Nanobody variants against a Mormyrid pyrin domain-containing protein

A phenylalanine in a loop of the target, surrounded by aromatic side chains of the nanobody, was the most distinctive residue of this site. The target was a pyrin domain-containing protein from Mormyridae, and the sequence may represent a single domain of it. All structures and binding effects described here were computed, and none was measured.

Target sequence: MTGNSLTDLLLENLKELDDDQLKEFKWKLSHTKYKELKPLSRGQVKHLDRTDLADTMISSYMEVGALEVTLEILKNMTLNDLAGRLKEDLQKCNHIFNLSCFSYKF

Starting nanobody: EVQLLESGGGEVQPGGSLRLSCAASGFTDSGYYTHWYRQAPGKQREWVSTITFLGLEFYAESVKGRFTISRDNAKNTLYLQMSSLRAEDTAVYYCARQDIFRREPGVWGQGTLVTVKP

This is the structural model for those sequences.
């Protein structure tokens, strides 16, 4: 299968939000500090669709960081079924930290 | 610069328990993930468990339900509680730290040996 599984997982979860929920998600994303991760500005996110939002979050937080931030926002929105499924799907991605997956020279 | 030192390894019978510790010294001003890896003789180093920047825990399938990762931020110490130990858990265990903006760990401890005797 083509595509990046972490990127796809993020987009799939953003697609589960209706337009009102997406608006709230973006508001929380721009108003909440996640430890040493700076919040995205309201201007950066207010008008992004789900695809551009996923790209922006990954550029700002990397794949795992973007998914962790998403999980926290979903919990804060009391979307607990969606948050629970995201957590399970993310924790099933065992290859994230496998050294053989990082064989590319940096 | 951060330095990592593992402790708590030793010999244990099958079904037994051990708790590994990883004390960190030094300072970092960035977020990080903290991991346990292990390497058995003649095998490649393999990932065991991770605790992420925001506290999410990940486990390799082979240890899920038997090992628990945790950390004590006040003591700057990472733990791995191992239970129901098996012969295949015999390995040198390493803690490692990965900057959240890097794709792999950049700081490693020297390791602590765990031997599960038959």

That phenylalanine, target Phe97, lay against binder His35, Trp47, Thr50 and Phe58, while the nanobody framework covered target Leu99. CDR2 reached from the target's Tyr34–Leu37 loop across the Glu68 helix to Leu90 and Gln91, and CDR3 met target Leu37, Met62 and Glu63. Each candidate carried substitutions in the binder and was compared with its parent, the best design up to that point.

1. The first candidate had glutamate in place of Leu56, a CDR2 residue that rested against target Leu71, Lys87 and Leu90. It was expected to be a much weaker binder, and the starting design remained the parent. No reliable pose emerged. The likely cause was the cost of putting a carboxylate into a largely hydrophobic patch.

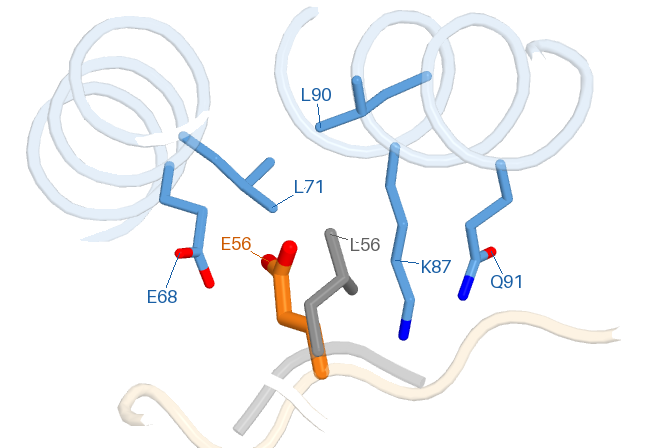
Glutamate in place of Leu56, laid onto the parent's pose, with the old side chain gray, the new one orange and target Glu68, Leu71, Lys87, Leu90 and Gln91 blue. Throughout, dashed lines are the polar contacts of just the one model drawn; a bond that most other predictions lack is treated as absent in the text.

2. Asparagine in place of Phe58 came with methionine in place of Phe101. In CDR2, Phe58 had touched target Leu90, Gln91 and Phe97, while Phe101 in CDR3 had only grazed Leu37, Ser60 and Met62. A weaker binder was expected, so neither was kept. Asn58 hydrogen-bonded to the backbone of target Leu90, and Met101 lay against Ser60, Tyr61 and Met62. Lost hydrophobic contact at position 58 may have been responsible, though the pair did not separate the effects.

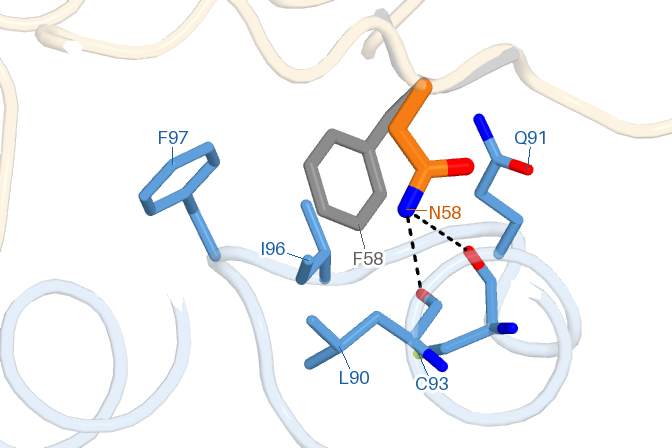
Asparagine in place of Phe58, near target Leu90, Gln91, Ile96 and Phe97.

3. CDR1 received tyrosine in place of both Asp29 and Gly31, each of which had just brushed target Glu36. This candidate was expected to bind more weakly and was dropped. Tyr29 remained peripheral, whereas Tyr31 pressed against Glu36 and hydrogen-bonded to its backbone. Elsewhere, contacts from binder Trp108 to target Leu99 and from binder Glu104 to target Phe102 disappeared, suggesting that the added bulk disturbed the fit.

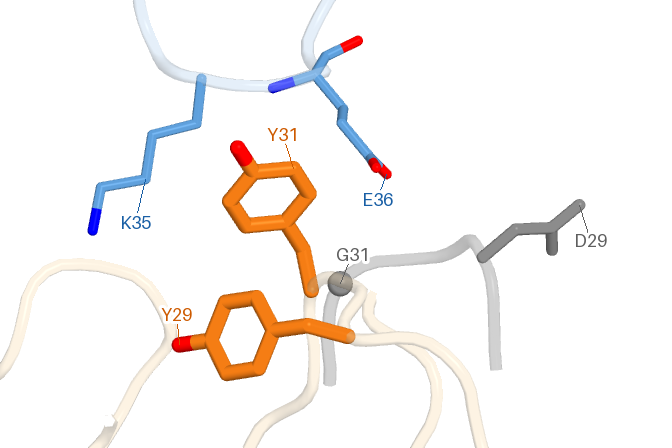
Tyrosines in place of Asp29 and Gly31, beside target Lys35 and Glu36.

4. Aspartate in place of Phe53 was paired with phenylalanine in place of Ile100. The CDR2 ring had covered target Tyr34 through Leu37, and the CDR3 isoleucine had touched Leu37. The prediction was for a weaker binder, and the parent stood. Phe100 reached target Leu37 and Tyr61, but Asp53 touched only Lys35, and binder Leu54 lost its backbone hydrogen bond to target Glu68. Uncovering the loop plausibly outweighed the added CDR3 contact, although neither substitution was tested alone.

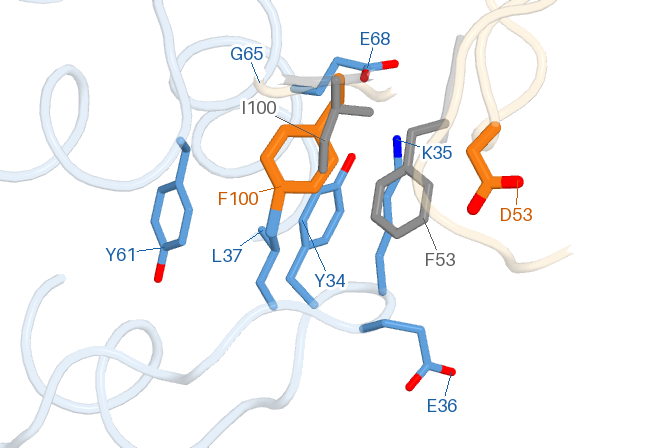
Aspartate in place of Phe53 and phenylalanine in place of Ile100, with target Tyr34–Leu37, Tyr61 and Glu68.

5. Tyrosine in place of Leu54 altered a CDR2 residue that touched target Lys35, Glu68 and Val69 and bonded to Glu68 through its backbone. Expected binding was about the same, so leucine stayed. The tyrosine lay against target Tyr34, Lys35, Glu68 and Glu72 and hydrogen-bonded to the Tyr34 backbone. The Glu68 bond and Val69 contact were gone, and binder Phe53 left target Leu37, so gains and losses apparently balanced.

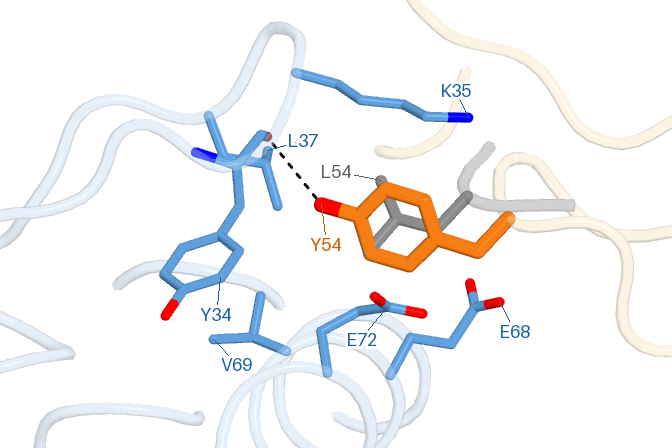
Tyrosine in place of Leu54, among target Tyr34, Lys35, Glu68, Val69 and Glu72.

6. The next candidate had lysine in place of Thr52, which sat in CDR2 against target Glu68 and hydrogen-bonded to it. A far weaker binder was expected, and the substitution was discarded. The complex could not be modelled with confidence. Although lysine complements glutamate in charge, it was probably too long for a space that suited threonine.

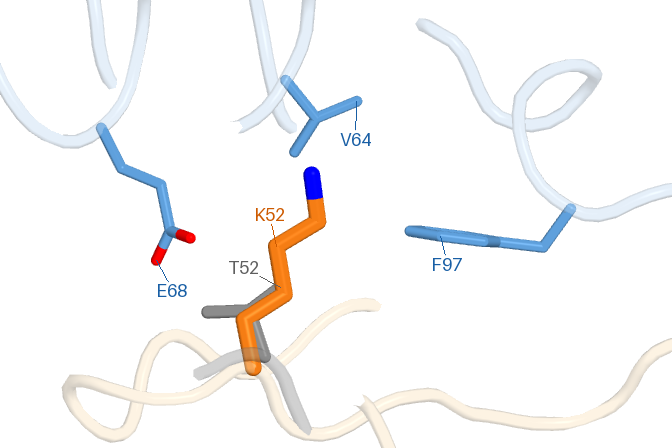
Lysine in place of Thr52, laid onto the parent's pose near target Val64, Glu68 and Phe97.

7. Isoleucine went in place of Glu57, a CDR2 residue whose backbone hydrogen-bonded to target Gln91. This candidate was expected to be a stronger binder and became the parent. The backbone bond persisted, neighbouring Phe58 gained contact with target Ile96, and binder Glu104 left target Phe102. The new side chain made no contact that explained the gain, though its β-branched shape may have steadied the strand.

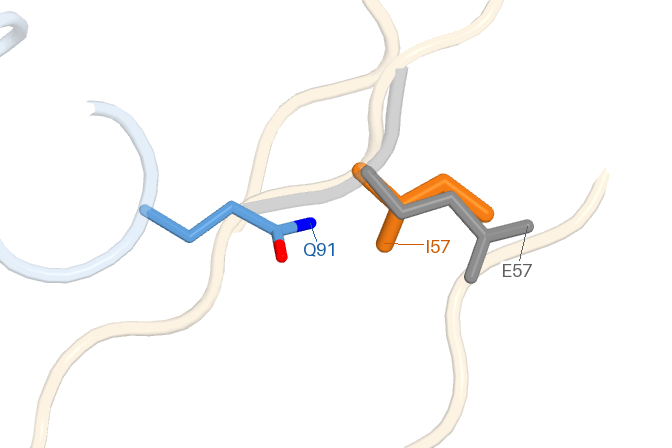
Isoleucine in place of Glu57, beside target Gln91.

8. CDR3 took tyrosine in place of Phe101 and lysine in place of Arg103. Phe101 had skimmed target Leu37 and Ser60 through Met62, while Arg103 had touched Met62 and formed a salt bridge with Glu63. Predicted binding hardly changed, and the parent was retained. Tyr101 stayed at the margin, and Lys103 merely grazed Met62 with no salt bridge, which suggested that this edge contributed little.

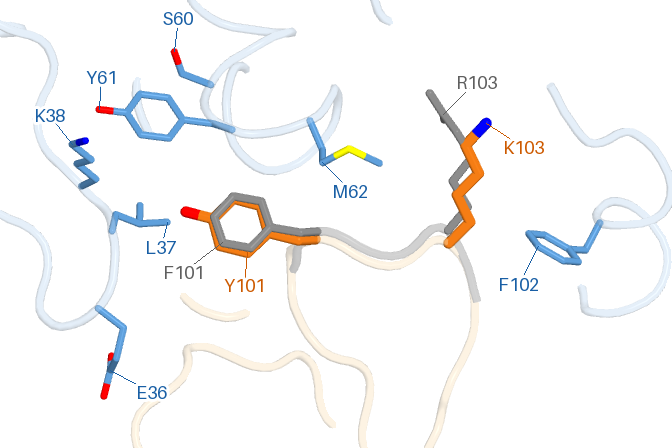
Tyrosine in place of Phe101 and lysine in place of Arg103, with target Leu37, Lys38, Ser60, Tyr61 and Met62.

9. Arginine was tried in place of Leu54, which in this parent touched target Tyr34, Lys35, Glu68 and Val69. The candidate was expected to be a weaker binder and was set aside. Arg54 formed a salt bridge with target Glu72 but gave up Lys35, Val69 and the backbone bond to Glu68. Since tyrosine had been tolerated, a positive charge near Lys35 seemed a likelier problem than size.

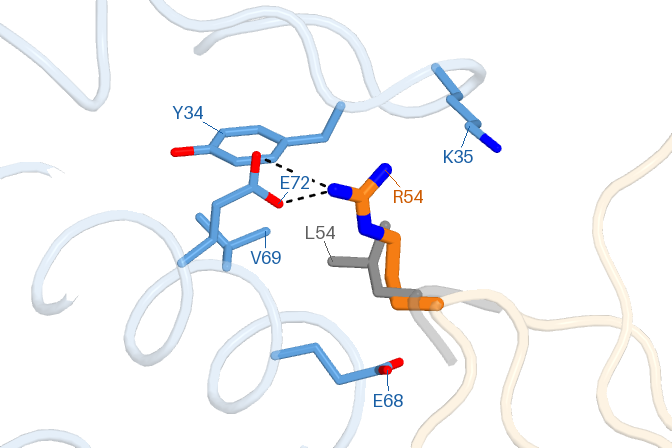
Arginine in place of Leu54, with target Tyr34, Lys35, Glu68, Val69 and Glu72.

10. Methionine in place of Phe58 removed a ring that lay against target Leu90, Gln91, Ile96 and Phe97. Binding was expected to be roughly equal, and the parent did not change. Met58 kept Gln91 and Phe97, while binder Phe53 gained a backbone hydrogen bond to target Glu68. A nonpolar side chain appeared to suffice here without being aromatic.

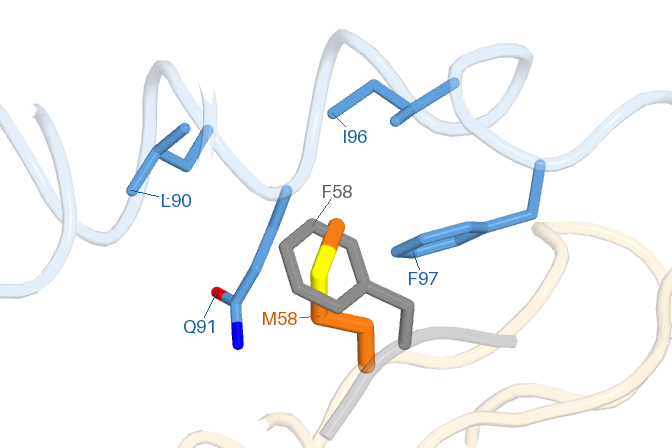
Methionine in place of Phe58, near target Leu90, Gln91, Ile96 and Phe97.

11. Leucine in place of Phe58 was combined with histidine in place of Glu104. Phe58 had the contacts just described, and Glu104 in CDR3 had hydrogen-bonded to target Ser100 and Ser103. A stronger binder was expected, and both substitutions passed into the new parent. Leu58 rested on target Leu90 and Gln91, and His104 on Leu99. Binder Glu61 also gained a backbone hydrogen bond to target Asn94, and binder Gln98 reached target Phe97. A closer fit around that loop may have helped, but neither substitution could be credited alone.

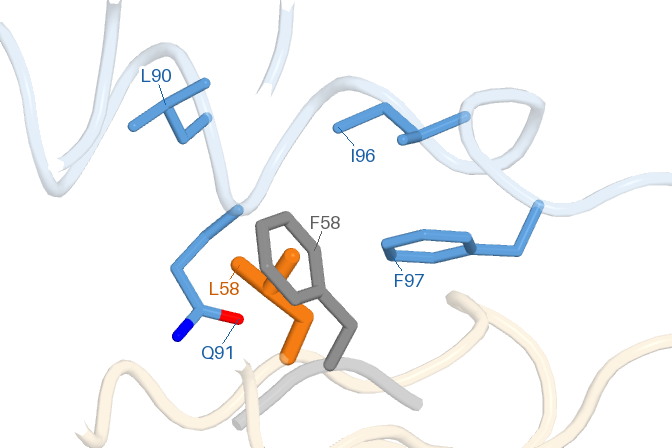
Leucine in place of Phe58, with target Leu90, Gln91, Ile96 and Phe97.

12. This candidate carried tyrosine in place of Phe53, which touched target Lys35, Glu36 and Leu37 and made backbone hydrogen bonds to Lys35 and Glu68. It was expected to bind more strongly and took over as parent. Tyr53 kept those bonds and the packing against Lys35 and Leu37, and added a hydrogen bond to the Glu36 backbone. The hydroxyl probably supplied a polar anchor while the ring still covered the loop.

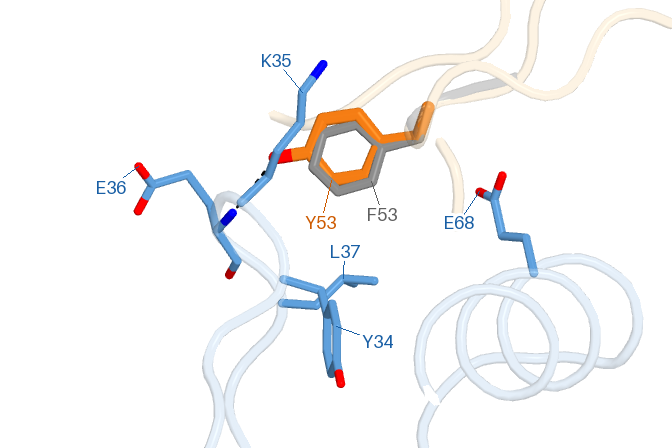
Tyrosine in place of Phe53, beside target Tyr34–Leu37 and Glu68.

13. Arginine in place of Leu54 was tested on the new parent, where leucine still touched target Tyr34, Lys35, Glu68 and Val69. This time a much weaker binder was expected, and leucine was kept. Arg54 bridged to target Glu72 and retained the Glu68 backbone bond, but again lost Lys35 and Val69. Binder Tyr53 also lost its bond to target Lys35 and its contact with Leu37. The salt bridge apparently could not repay the disturbance along the loop.

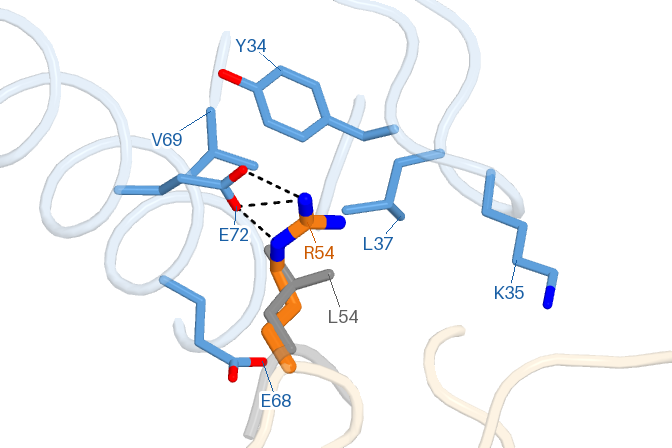
Arginine in place of Leu54, among target Tyr34, Lys35, Leu37, Glu68, Val69 and Glu72.

14. Asparagine went in place of Leu58, which had rested on target Leu90 and Gln91. The result was expected to be a far weaker binder and was not carried forward. No dependable pose was found. Because phenylalanine, methionine and leucine had all been accommodated, this position seemed to need a hydrophobic side chain.

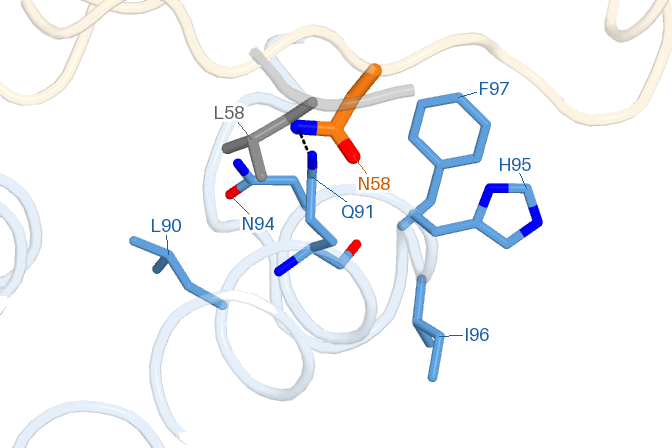
Asparagine in place of Leu58, with target Leu90, Gln91, Asn94, Ile96 and Phe97.

15. Methionine in place of Thr50 lengthened a CDR2 side chain that touched target Phe97. Weaker binding was predicted, so threonine stayed. Met50 still met Phe97, but binder Tyr33 and His35 no longer did, and contacts along target Tyr34 and Lys35 were rearranged. The longer side chain probably crowded its neighbours away from the ring.

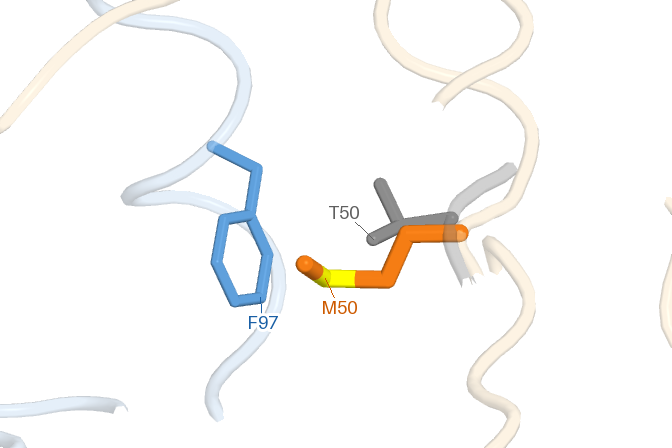
Methionine in place of Thr50, beside target Phe97.

16. Tyrosine in place of Thr50 put a ring where threonine had met target Phe97. The candidate was expected to be a much weaker binder, and the parent was retained. The pose shifted, leaving Tyr50 only grazing target Val64. Binder Tyr33 and His35 lost Phe97, and binder Tyr37 lost its hydrogen bond to that residue's backbone. The pocket most likely had no room for another ring.

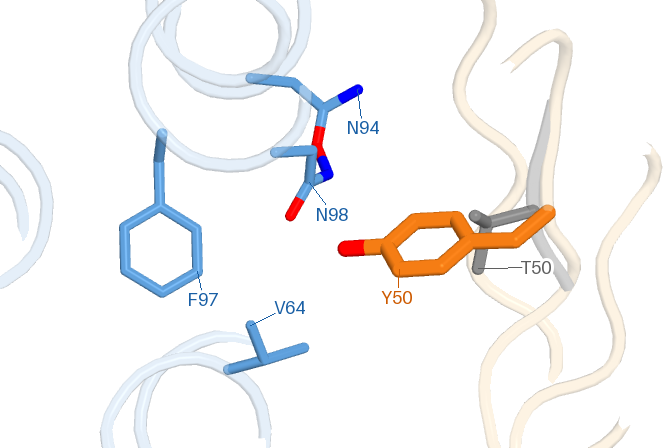
Tyrosine in place of Thr50, with target Val64, Asn94, Phe97 and Asn98.

The best design overall was candidate 12, with tyrosine in place of Phe53, isoleucine in place of Glu57, leucine in place of Phe58 and histidine in place of Glu104. Its interface was modelled with confidence, and it was expected to be a much stronger binder than the starting nanobody.

Final nanobody: EVQLLESGGGEVQPGGSLRLSCAASGFTDSGYYTHWYRQAPGKQREWVSTITYLGLILYAESVKGRFTISRDNAKNTLYLQMSSLRAEDTAVYYCARQDIFRRHPGVWGQGTLVTVKP

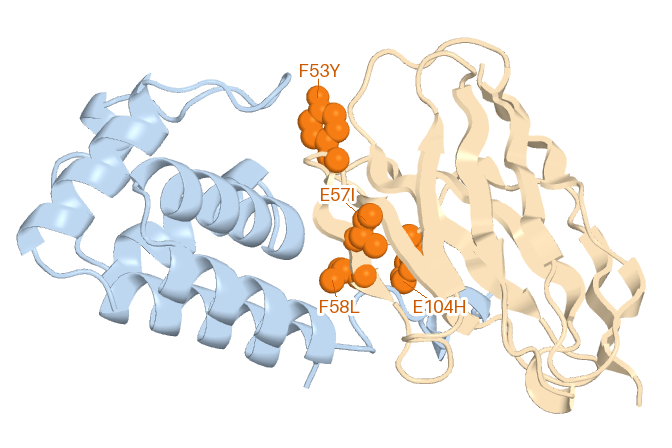
The whole final complex, with the target pale blue, the binder pale orange and the side chains that differ from the start as orange spheres.

The predictions favored a binder that enclosed target Phe97 with Tyr33, His35, Trp47, Gln98 and a small residue, threonine, at position 50, while framework Tyr37, Arg45 and Trp108 covered target Leu99. Along CDR2 they favored a short hydrogen-bonding side chain at 52 for target Glu68, an aromatic at 53, preferably tyrosine, and leucine or tyrosine at 54. Toward target Leu90 and Gln91, they preferred leucine at 56, isoleucine over glutamate at 57, and a hydrophobic residue at 58, with leucine doing best in the company of His104. Binder positions 101 and 103 tolerated conservative changes. The predictions argued against bulk at 50, lysine at 52, arginine at 54, glutamate at 56 and asparagine at 58, as well as paired tyrosines at 29 and 31 and the combination of Asp53 with Phe100.